Side-chain replacements in a nanobody against a DUF3168 domain-containing protein

The target was a DUF3168 domain-containing protein.

Target sequence: MTIFQFGLQSTIYAALNNDSNLTSTLGASVFDDVPENTGYPYVQIGEDQASDFSTKDATGSEVTVEMDIWSRYRGSKEAKEIMDRIHTLLHDSSLTVSGTNLINLRFEFSDLVRDPDGITRHGIMRFRAILLG

Starting nanobody, numbered sequentially along the chain: QVQLVESGGGVVQPGRSLRLSCAASGFTSGIIDMGWYRQAPGKQRELVARIFIRRRRINYADSVKGRFTISRDNSKNTMYLQMNSLKPEDTAVYYCAALVRGPSGSFTYHWGQGTQVTVSS

In silico complex, binder last:
Amino acid sequence: MTIFQFGLQSTIYAALNNDSNLTSTLGASVFDDVPENTGYPYVQIGEDQASDFSTKDATGSEVTVEMDIWSRYRGSKEAKEIMDRIHTLLHDSSLTVSGTNLINLRFEFSDLVRDPDGITRHGIMRFRAILLG
Amino acid sequence: QVQLVESGGGVVQPGRSLRLSCAASGFTSGIIDMGWYRQAPGKQRELVARIFIRRRRINYADSVKGRFTISRDNSKNTMYLQMNSLKPEDTAVYYCAALVRGPSGSFTYHWGQGTQVTVSS
């Protein structure tokens, strides 16, 4: 993990965890390291993947951030609402990332599948960031 | 196509151990997560253990934590479940499952036919 990746992951965690609509109204806990006996629903922020994106004048990174959304509501509504809120909070957002400049943060894709247990919904979301500086 | 084949089930006495294996073949480069699930007669299928391959994390169901260990051998595309201190409550058909991202970018789960584990007095 580069310094850019650490700063970005921390910034995304804060943006989600400090949002009362996500954490209180929708009731989703947010983790980068999921505790034992975690209740549903919750969001797991995954490891970043980074590649060099340096310009002639600046060091940069292109970083993807994936996250998992876990819901046991009967149906897909809860998971979809959580994913919609995450999209609202992160897509095109102006977040401050320590030690670098966030040029953009953009939604890339999502999917929602039923877990093999037949009741849990598993959402997958990916965002892509360009960091220069 | 991803194919998953479970093995290692059997009948054992309480307190004994078994090791289950899951061999993956076919389009294995699309596998993102793998896990073990179990289903006892008349019950819902439940998660036992899961490996998030790219995220390098492991989750266990509360009922098996400390007794079961999931692992993977990257060179063989094989996942294992070491089951220690088996209890009658662990009796079930055990399924290996994989979350696969297909060429179109869609995610689907695949699972095998299962292997029976019976823990009897």

All structures and outcomes described here were computed predictions, and none was measured in an experiment.

The first candidate changed the nanobody's Arg55 to Asn in CDR2. The arginine lay against target Gly46 and formed salt bridges with target Glu66 and Asp68. The replacement was predicted to be strongly deleterious. No reliable model of the complex emerged, but a short, neutral amide presumably could not stand in for a long cation reaching two carboxylates.

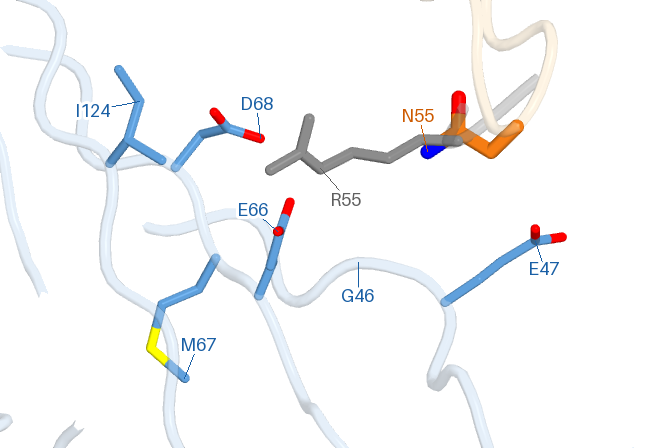
Arg55 to Asn, overlaid on the earlier pose near target Gly46, Glu66 and Asp68, with the old side chain gray, the new one orange and target residues blue. These views use one predicted model apiece and draw its polar contacts as dashes; the text counts only contacts that most of the models share.

In CDR3, Ser106 to Asn altered a residue that only grazed target Asp111. The prediction was deleterious, and the starting sequence remained the working design. The variant could not be placed on the target with confidence, and so faint an original contact did little to explain the loss.

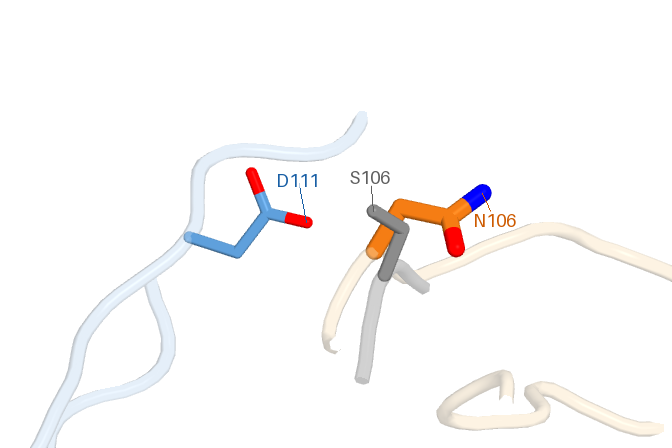
Ser106 to Asn beside target Asp111.

Arg54 to Asp reversed a CDR2 charge that paired with target Glu66 but also sat near the positive target Arg126. This was predicted to be strongly deleterious, and the binding geometry became uncertain. Any attraction to Arg126 was probably outweighed by turning the Glu66 salt bridge into a repulsion.

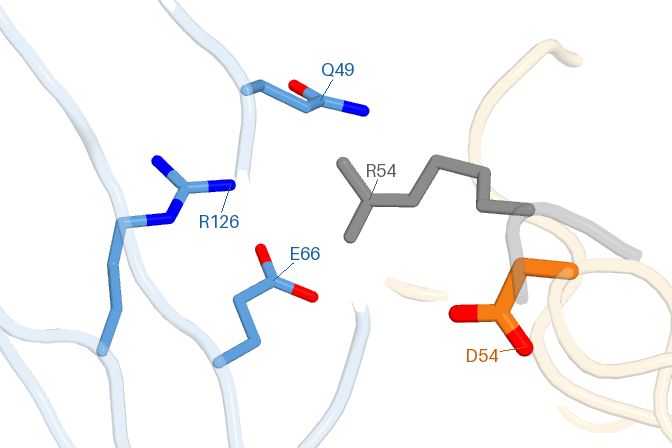
Arg54 to Asp with target Gln49, Glu66 and Arg126.

The next candidate carried Phe107 to Gly in CDR3. The phenylalanine rested on target Phe109, Asp111 and Ile124, with a backbone hydrogen bond to Asp111. It came out as strongly deleterious in the prediction, with no dependable pose. Glycine would strip away the ring's packing and might also loosen the loop that presented the backbone bond.

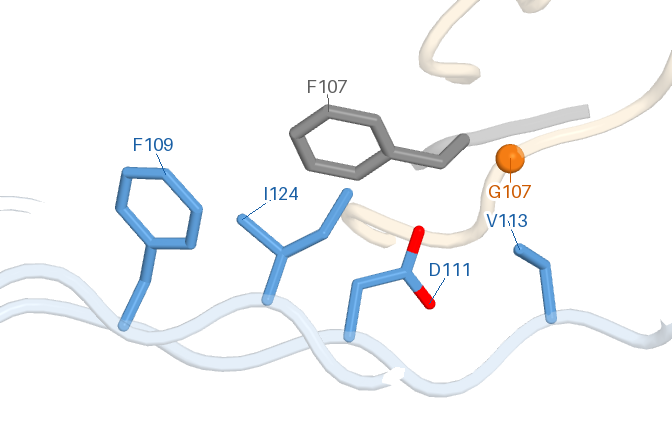
Phe107 to Gly among target Phe109, Asp111, Val113 and Ile124.

Further along CDR3, the nanobody's Tyr109 to Phe removed a single hydroxyl. The tyrosine lay along the target from Val113 to Pro116 and hydrogen-bonded to target Asp115 and His122. The predicted effect was strongly deleterious. There was no trustworthy complex to inspect, but since the ring was retained, the hydroxyl's hydrogen bonds were the likely missing ingredient.

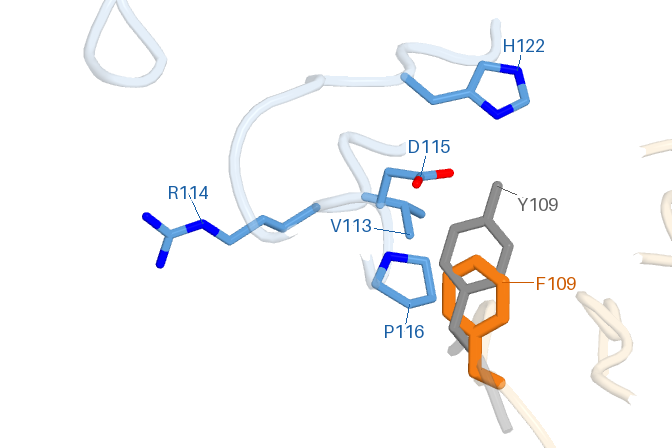
Tyr109 to Phe with target Val113, Arg114, Asp115, Pro116 and His122.

Asn59 to Thr changed a CDR2 residue that made no consistent contact with the target. It was predicted to be beneficial, and this candidate became the working design. The threonine made no consistent contact either, but the interface shifted elsewhere. The nanobody's Arg57 gained packing against target Val34 and a hydrogen bond to target Tyr42, while framework Lys65 traded packing on target Glu36 for a hydrogen bond to target Asn37. The nanobody's Arg54 no longer sat close to target Arg126, and its Arg101 came off target Phe109. The benefit seemed indirect, perhaps because a beta-branched residue steadied the local strand.

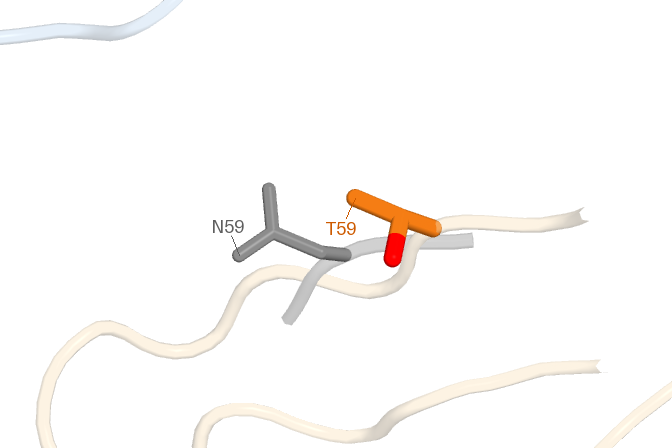
Asn59 to Thr, with no target residue near enough to be drawn.

On that background, Gly105 to Gln added a side chain at a CDR3 position with no persistent target contact. The replacement was predicted to be beneficial and joined Thr59 in the working design. The glutamine leaned on target Phe109, probably extending the surface already covered by the nanobody's Phe107. Losing a glycine may also have made the loop less floppy.

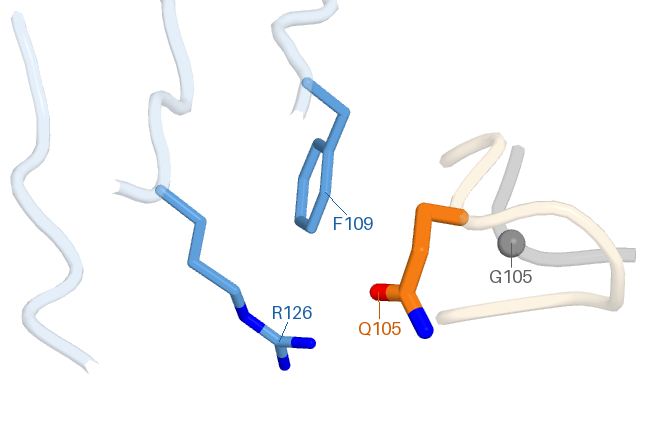
Gly105 to Gln near target Phe109 and Arg126.

Arg50 to Leu addressed a CDR2 residue that lay against target Trp70 and formed a salt bridge with target Asp115. A strongly deleterious effect was predicted, and the nanobody found no convincing placement. Leucine could in principle pack against a tryptophan, but it lacked the reach and charge that arginine probably needed to engage both partners.

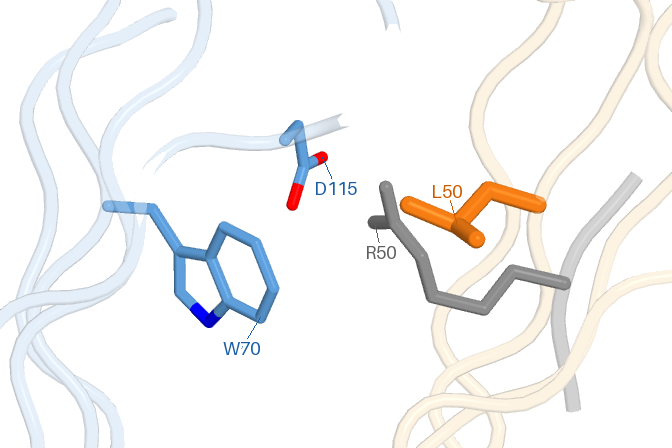
Arg50 to Leu with target Trp70 and Asp115.

Arg101 to Asp reversed a charge in CDR3. In the working design this arginine formed a salt bridge with target Glu66, close to target Arg126. The candidate was predicted to be strongly deleterious. The aspartate held no stable contact with the target, so the Glu66 pairing was lost and none formed with Arg126. It was plausibly too short, or repelled by the glutamate.

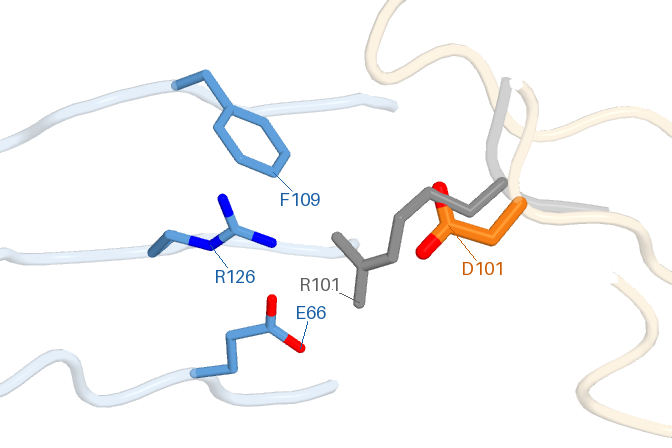
Arg101 to Asp with target Glu66, Phe109 and Arg126.

Back in CDR2 came Arg57 to Phe. The arginine touched target Val34 and hydrogen-bonded to target Tyr42 and Gln44. Here the prediction was strongly deleterious. Phenylalanine kept the Val34 contact but made neither hydrogen bond, and the nanobody's Arg55 lost both its packing on target Gln44 and its salt bridge with target Asp68. The damage thus appeared to spread along the loop.

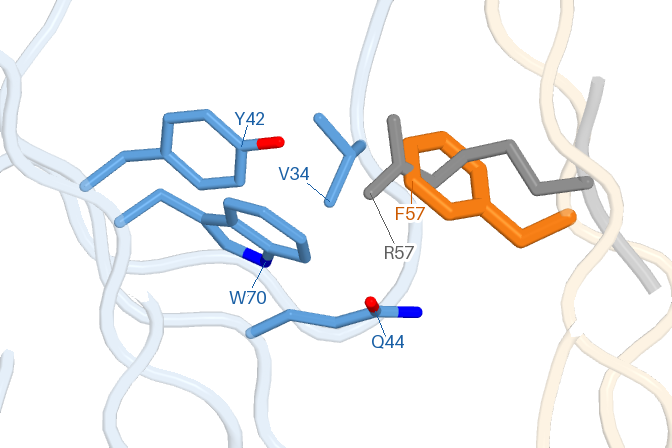
Arg57 to Phe among target Val34, Tyr42, Gln44 and Trp70.

Arg57 to His put a smaller, polar ring in place of the same arginine, with its contacts to target Val34, Tyr42 and Gln44. This was predicted to be deleterious, though less so than phenylalanine. Histidine also retained only the Val34 contact. Although capable of hydrogen bonding, it probably could not reach the two partners, and the milder penalty may have reflected Arg55 keeping its contacts.

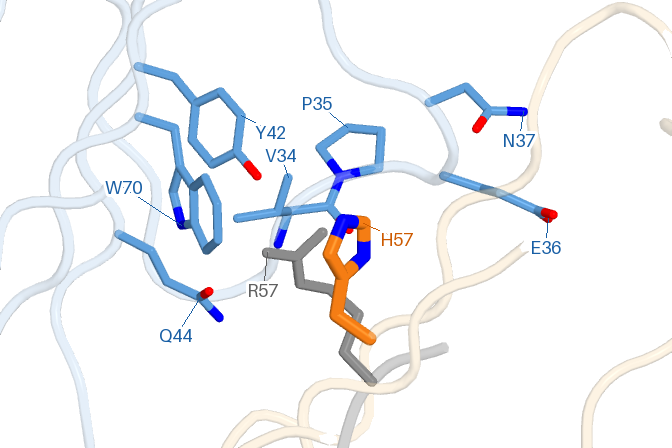
Arg57 to His with target residues including Val34, Asn37, Tyr42 and Gln44.

Gln105 to Tyr placed an aromatic ring where the CDR3 glutamine met target Phe109. Relative to the working design, the predicted result was deleterious, so glutamine stayed. The tyrosine still lay against Phe109 and even added a hydrogen bond to target Arg126. The contacts therefore did not account for the outcome.

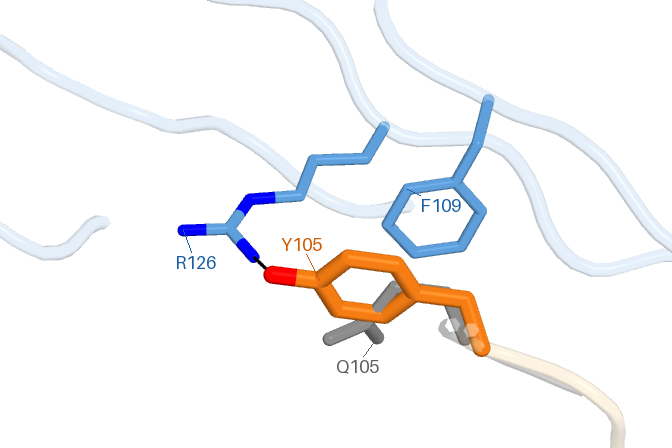
Gln105 to Tyr beside target Phe109 and Arg126.

Arg57 to Leu offered an aliphatic side chain at the CDR2 position that contacted target Val34, Tyr42 and Gln44. It was predicted to be strongly deleterious. Leucine merely brushed Tyr42 and Gln44 and no longer packed against Val34. The nanobody's Phe52 picked up contacts with target Asp68 and His122, but these apparently could not make up for the lost packing and hydrogen bonds.

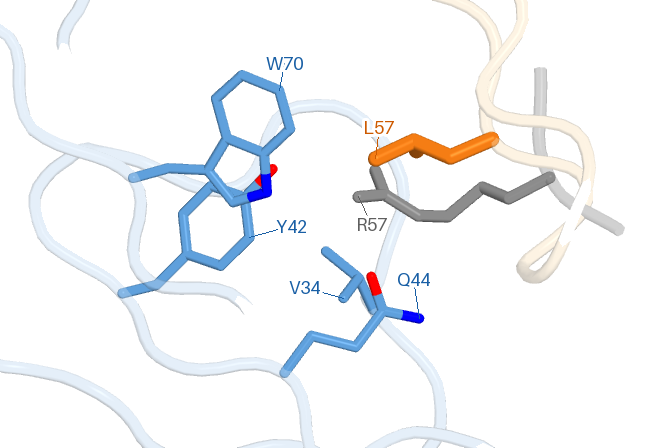
Arg57 to Leu among target Val34, Tyr42, Gln44 and Trp70.

With Arg50 to Ile, a beta-branched hydrophobe replaced the CDR2 partner of target Trp70 and Asp115. The computed outcome was strongly deleterious, and the complex could not be modelled reliably. As with leucine at this position, the likely lesson was that hydrophobic bulk could not substitute for a long, charged side chain.

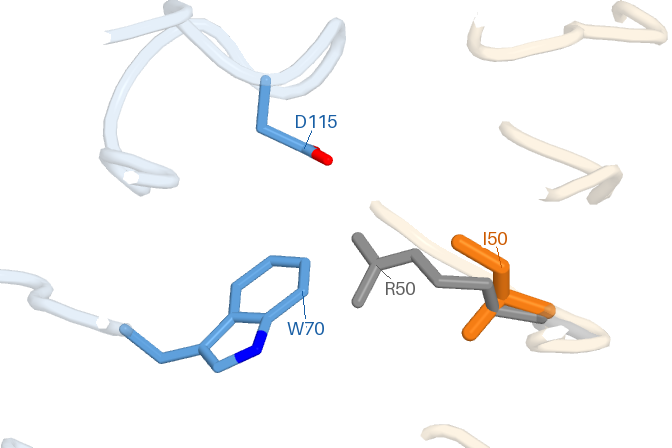
Arg50 to Ile, overlaid on the earlier pose, with target Trp70 and Asp115.

Phe52 to Leu changed the other CDR2 residue resting on target Trp70. This replacement was predicted to be beneficial and entered the working design. Leucine kept the Trp70 contact, so an aromatic ring was evidently not required. The smaller side chain may have fitted more comfortably, although the unchanged contact offered no clear explanation.

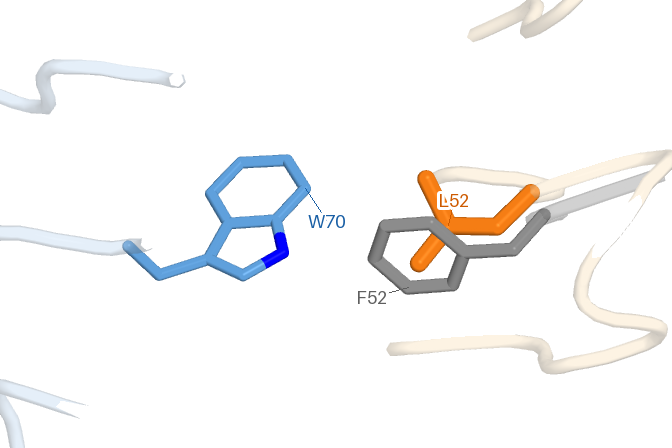
Phe52 to Leu against target Trp70.

The best design overall combined Asn59 to Thr, Gly105 to Gln and Phe52 to Leu. It was predicted to be far better than the starting nanobody, and its interface was modelled with confidence.

Final sequence: QVQLVESGGGVVQPGRSLRLSCAASGFTSGIIDMGWYRQAPGKQRELVARILIRRRRITYADSVKGRFTISRDNSKNTMYLQMNSLKPEDTAVYYCAALVRGPSQSFTYHWGQGTQVTVSS

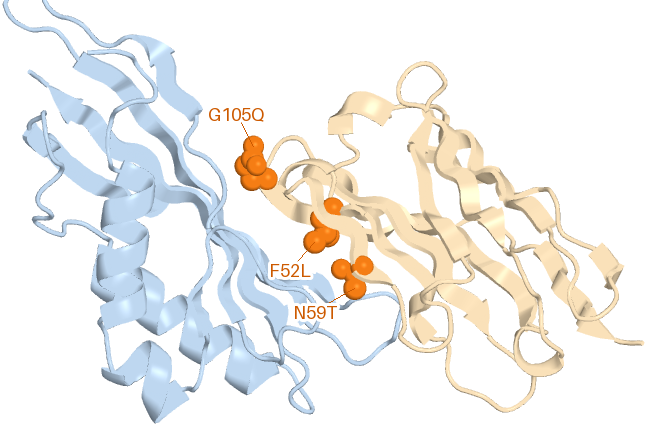
The whole final complex, with the target pale blue, the nanobody pale orange and the side chains that differ from the start as orange spheres.

Taken together, the predictions favored a binder that brought arginines to the target's acidic and polar residues. In the final model, the nanobody's Arg50 met target Asp115 and Trp70, Arg55 paired with target Asp68, Arg101 paired with target Glu66, and Arg57 hydrogen-bonded to target Tyr42 and Gln44. Arginine was also preferred to aspartate at nanobody position 54 in the starting design, although it was not among the final contacts.

In CDR3, the predictions favored the ring of Phe107 over target Phe109 and Ile124, and Tyr109 with its hydroxyl available to target Asp115. Framework Tyr37, Arg45 and Trp111 gathered around target Pro116, and CDR3 Leu99 touched target Val113, but none of these was varied. Elsewhere on the nanobody, the preferred residues were leucine at 52, threonine at 59, glutamine at 105 and serine at 106. The changes to avoid, on these predictions, were swapping the interface arginines for neutral or acidic residues, even near target Arg126, removing the ring at 107 or the hydroxyl at 109, and enlarging Gln105 to tyrosine.